Interviewer: The target is an antibiotic biosynthesis monooxygenase from a Rhodospirillaceae bacterium. Its site spans helices, strands and a loop, mixing nonpolar side chains with charged ones, notably arginines.

The target sequence is: MQAAIATLTAKEGAVDDLLAVGQEMAAAVNANEPGCLSYEVFKGEEANTIVFVERYENEAATEAHRNSDHFKTIGARMGPFMAARPAVLRLSDE

The starting design, an 87-residue minibinder, is: MEEEELREELAELQKNSFIAGGYVFYLSYFGDDVDDEDREAAADVLEEGRRARRRAARRLEEVPDEEAEEFLDAVDETYEDLEELLQ

How do they meet?

Designer: All structures and binding effects here come from computation rather than experiment. The binder's first helix lays F18, F25, Y26, Y29 and F30 across the site, while its third helix meets target R85. Each design mutates the parent sequence, meaning the best so far.

Interviewer: Which way does F30L+E84Y shift affinity?

Designer: Sharply downward, by prediction. In the parent sequence, F30 rests against target R66 and F71, and binder E84 forms a salt bridge with target R85. Leucine removes a flat ring and tyrosine a charge, so either could be responsible. The mutant cannot be placed reliably, leaving its contacts unknown.

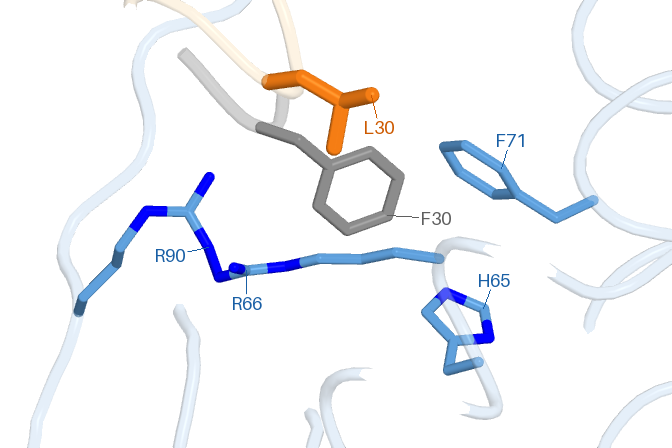
Binder F30L near target R66 and F71, with the old side chain gray, the new one orange and target residues blue. These views use one predicted model apiece and draw its polar contacts as dashes; some don't hold up in repeat predictions, and the text doesn't count them.

Interviewer: Is binding impaired by Y29L+D81Y?

Designer: Yes, predicted binding suffers badly, with no dependable pose. Binder Y29 touches target A6, F71, P86 and V88 and hydrogen-bonds to target E54, which a leucine side chain cannot do. Binder D81 also gives up the charge that pairs with target R85, so the two effects cannot be separated.

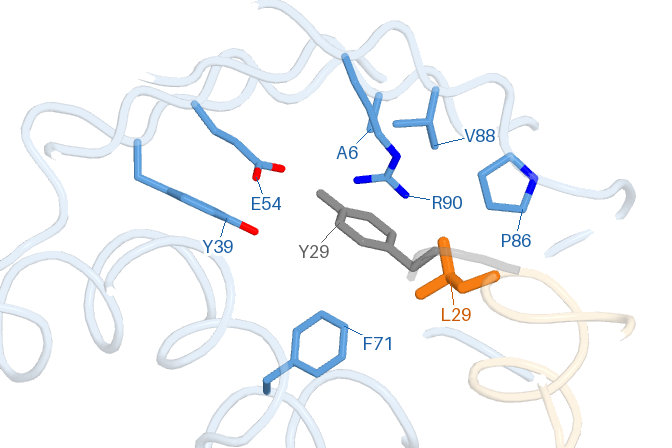
Binder Y29L among target A6, E54, F71, P86 and V88.

Interviewer: Would F18Y+E84H make the binder better?

Designer: Probably not; it looks far worse in the model, and its placement is uncertain. Tyrosine adds a polar hydroxyl to a ring lying against target A76 and R77, while histidine removes a negative partner for target R85. Either may be costly.

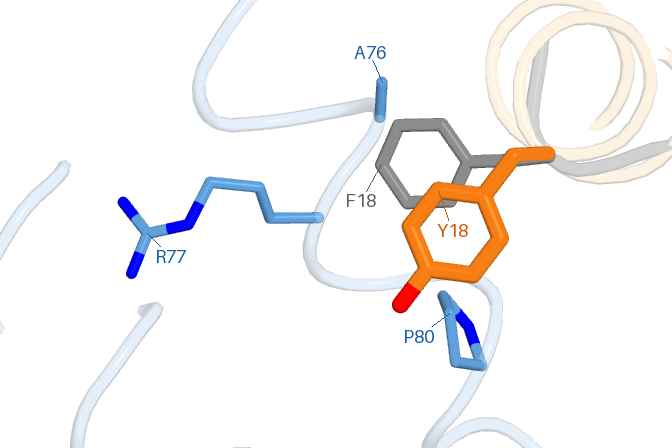
Binder F18Y, overlaid on the parent's pose, near target A76, R77 and P80.

Interviewer: What is expected of F25L+D81N relative to the parent sequence?

Designer: Much weaker predicted binding, without a clear pose. Binder F25 nestles among target L8, F71, G75, M78, M82 and P86. Leucine may underfill that nonpolar pocket, but asparagine also removes a charge facing target R85.

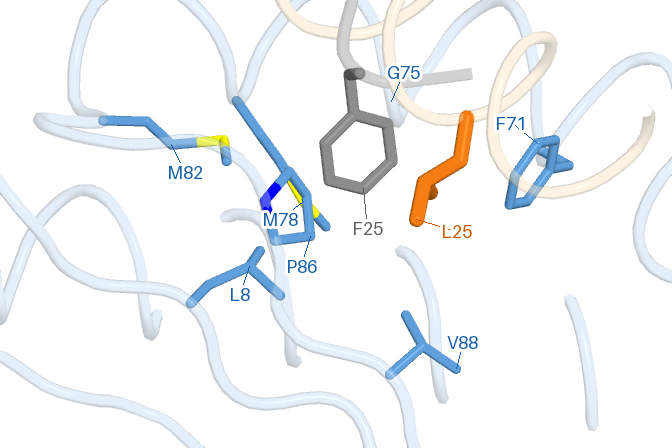
Binder F25L among target L8, F71, M78 and M82.

Interviewer: What consequence does F18M have for binding?

Designer: Modelled binding becomes weaker. Methionine is still hydrophobic, but its flexible chain may cover target A76 and R77 less well than a flat ring. That is an inference, as the new contacts are unresolved.

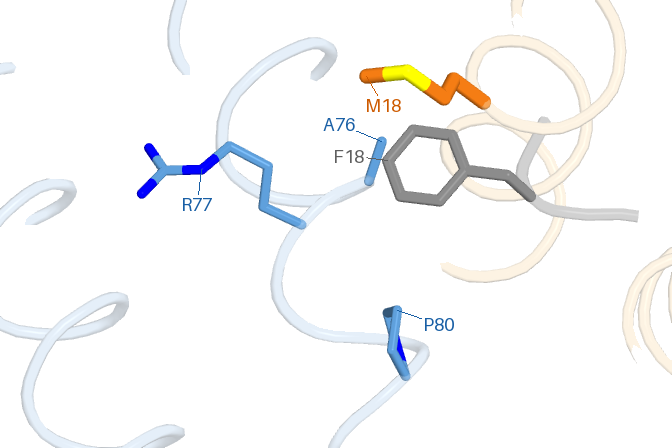
Binder F18M beside target A76, R77 and P80.

Interviewer: Predict the direction in which F25W moves affinity.

Designer: Downward; computed affinity drops steeply, and no trustworthy pose emerges. Tryptophan stays aromatic, but its double ring may be too bulky for the space phenylalanine occupies between target L8, F71 and M78.

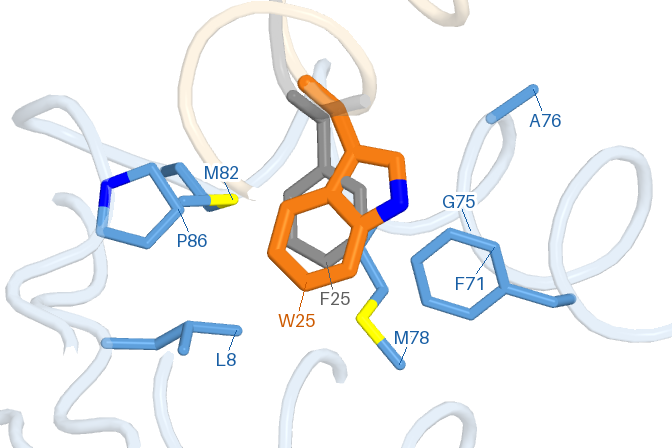
Binder F25W among target L8, F71, M78 and M82.

Interviewer: Does L85Q impair binding?

Designer: Yes, severely, according to the prediction. Binder L85, on the third helix, leans on target R85. Arginine has a hydrocarbon stem that suits leucine, and polar glutamine may be a poorer partner, though the model cannot say where it settles.

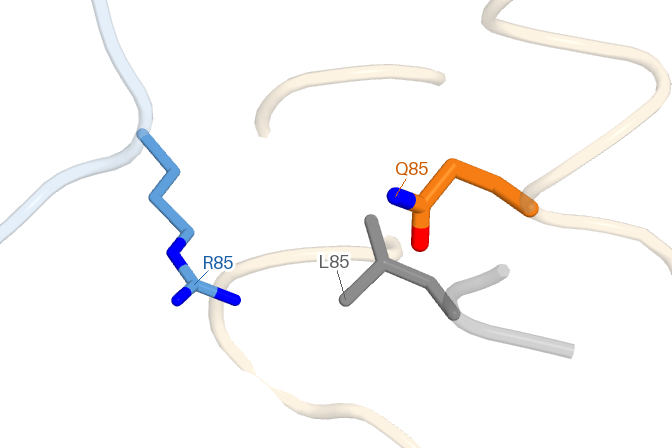
Binder L85Q beside target R85.

Interviewer: Would V24I improve the binder?

Designer: Probably not; it is predicted to be far worse. Binder V24, in the first helix, has no consistent contact with the target, and the mutant has no reliable placement. The contacts don't explain this result.

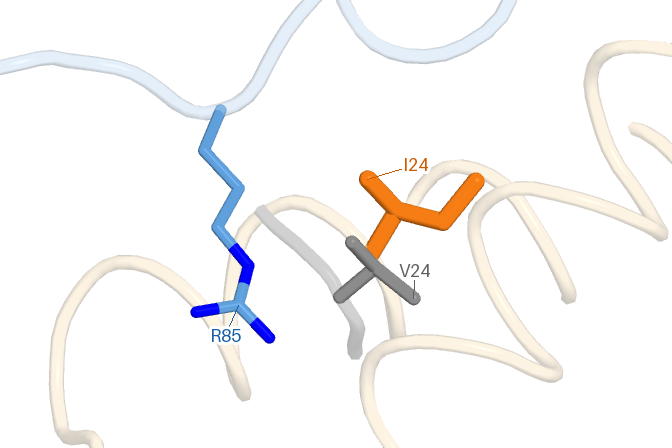
Binder V24I with target R85.

Interviewer: How should L85F compare with the parent sequence?

Designer: Binding is expected to be greatly impaired, and the pose is uncertain. Phenylalanine is nonpolar like the leucine that touches target R85, so shape may matter here as well as hydrophobicity.

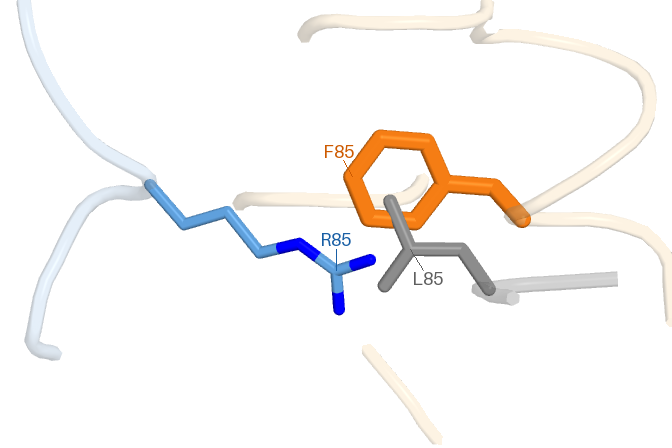
Binder L85F beside target R85.

Interviewer: What does D81N alone do to binding?

Designer: Predicted binding weakens, with no settled pose. Asparagine has nearly the shape of aspartate but no charge, which points to the lost salt bridge with target R85. The decline is smaller than with F25L+D81N, suggesting that F25L adds harm of its own.

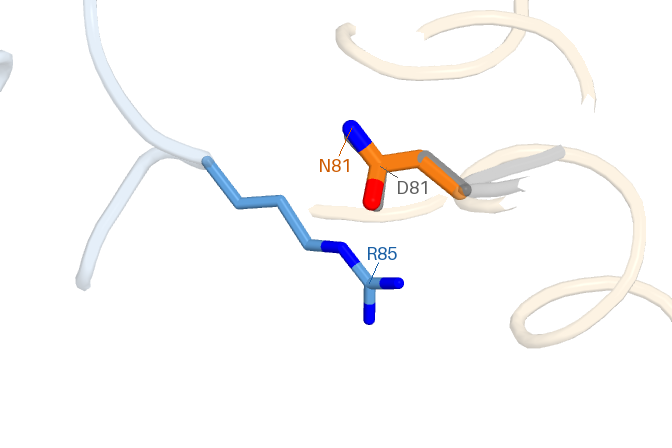
Binder D81N, overlaid on the parent's pose, near target R85.

Interviewer: In which direction does Y29M+L85K take affinity?

Designer: Far downward in the calculation, which cannot position the mutant securely. Methionine lacks the hydroxyl that binder Y29 offers target E54, and lysine brings a positive charge near target R85. Either or both could account for it.

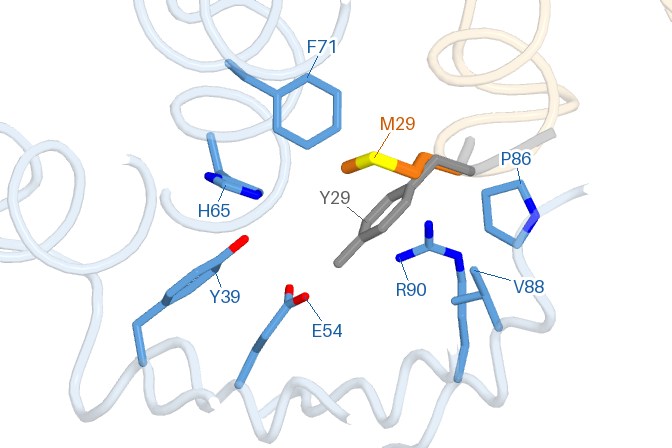
Binder Y29M, overlaid on the parent's pose, near target E54, F71, V88 and R90.

Interviewer: Is binding impaired by L85Y?

Designer: Yes, a large loss is predicted, and the new contacts are unclear. Glutamine, phenylalanine and now tyrosine all fare badly here, so the spot beside target R85 seems to prefer a moderately sized aliphatic side chain.

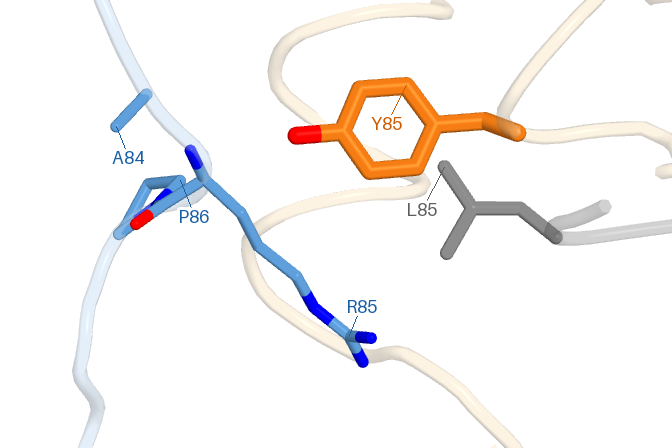
Binder L85Y near target A84, R85 and P86.

Interviewer: Would A11E+Q14E make a better binder?

Designer: Probably, yes; predicted binding improves, and this replaces the starting design as the parent sequence. Neither first-helix position keeps a contact with the target before or after, so contacts don't explain the gain. The glutamates might complement the site's positive charges from a distance or stabilize the helix, but neither can be credited alone.

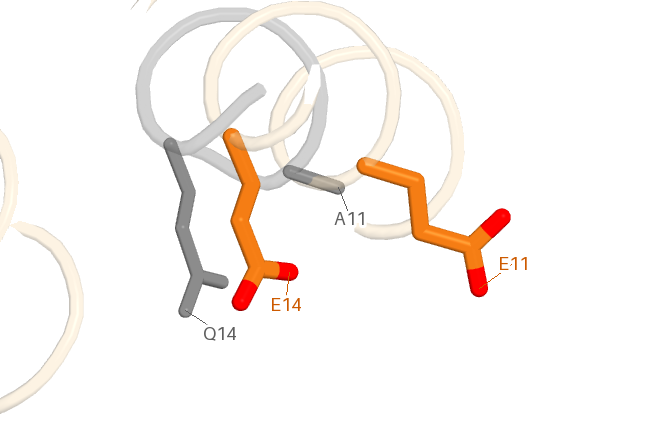
Binder A11E+Q14E, with no target residue close enough to be drawn.

Interviewer: What is the outlook for F25P+Y29D against this parent sequence?

Designer: Far poorer computed binding, with no credible pose. Both mutations remove rings that touch many target residues, including F71. Proline also tends to disrupt helices, and aspartate would put a negative charge near target E54. Their separate shares are unknown.

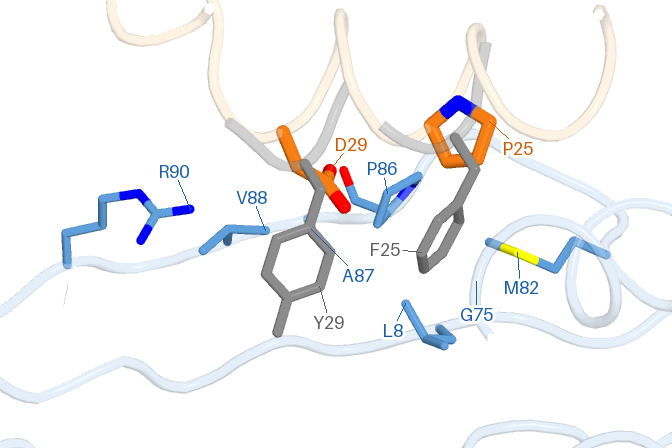
Binder F25P+Y29D, overlaid on the parent's pose, near target L8, M82, P86, V88 and R90.

Interviewer: What consequence does Y26K have for binding?

Designer: Modelled binding becomes stronger, and the mutation joins the parent sequence. Like tyrosine, lysine lies against target R66, F71 and K72 and hydrogen-bonds to the R66 backbone, but it adds a hydrogen bond to target N67. Its long stem plausibly preserves the packing while its amine reaches another partner.

Elsewhere, binder Y23 now touches target K72, binder D38 loses its salt bridge to that lysine, and binder F25 and S28 lose contact with target P86. The new bond may therefore be only part of the explanation.

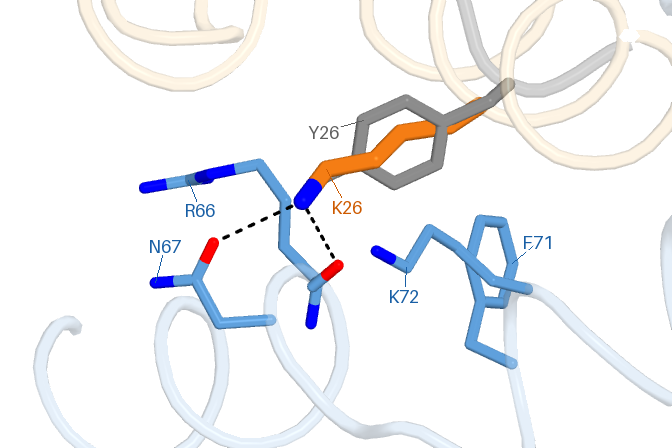
Binder Y26K among target R66, N67, F71 and K72.

Interviewer: Which way does F30Y shift affinity?

Designer: Neither way; predicted affinity is about the same, so the parent sequence keeps F30. Both rings sit against target R66, F71 and R90, and the hydroxyl gains no hydrogen bond to the target. Other shifts may cancel: binder Y23 hydrogen-bonds to target K72 and binder S28 regains target P86, while binder F25 loses target L8.

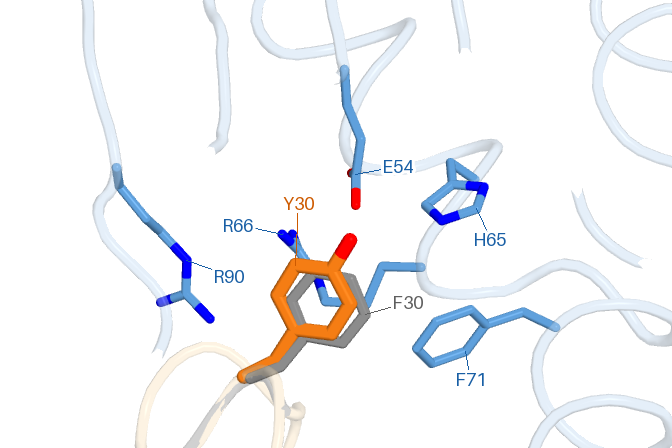
Binder F30Y near target R66, F71 and R90.

Interviewer: Which design is best overall?

Designer: The one carrying A11E+Q14E+Y26K. It is predicted to bind far better than the start, and its interface is modelled with confidence.

Its sequence is: MEEEELREELEELEKNSFIAGGYVFKLSYFGDDVDDEDREAAADVLEEGRRARRRAARRLEEVPDEEAEEFLDAVDETYEDLEELLQ

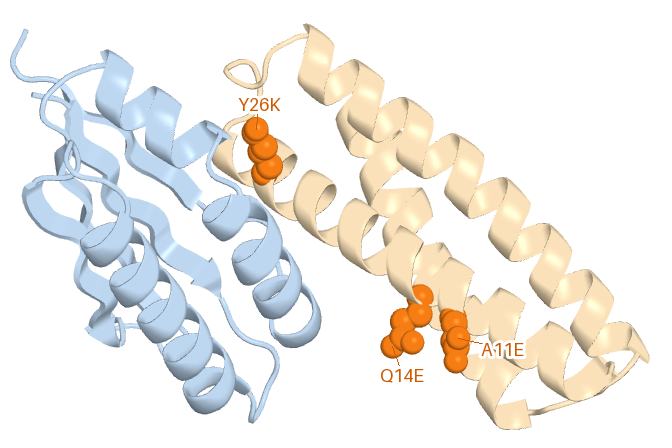
The whole final complex, with the target pale blue, the binder pale orange and the side chains changed by A11E+Q14E+Y26K as orange spheres.

Interviewer: What does this target want from a binder?

Designer: The predictions favor a helix presenting well-fitted aromatic rings. Binder F25 fills the pocket by target L8, F71 and M78, binder Y29 combines packing with a hydrogen bond to target E54, and binder F18 covers target T73, A76 and R77. Binder position 30 accepts phenylalanine or tyrosine. At binder position 26, lysine is preferred to tyrosine, reaching both target N67 and the backbone of target R66.

Around target R85, they favor leucine at binder position 85 with acidic neighbors. Binder E84 holds a salt bridge, though it is never mutated alone, and aspartate beats asparagine at binder position 81, though its bridge is absent from the final model. Away from the contacts, the glutamate pair at binder positions 11 and 14 is favored.

On the binder, the predictions argue against methionine at 18, isoleucine at 24, a larger ring at 25, polar or aromatic replacements at 85, and combinations that strip the rings from 25, 29 or 30.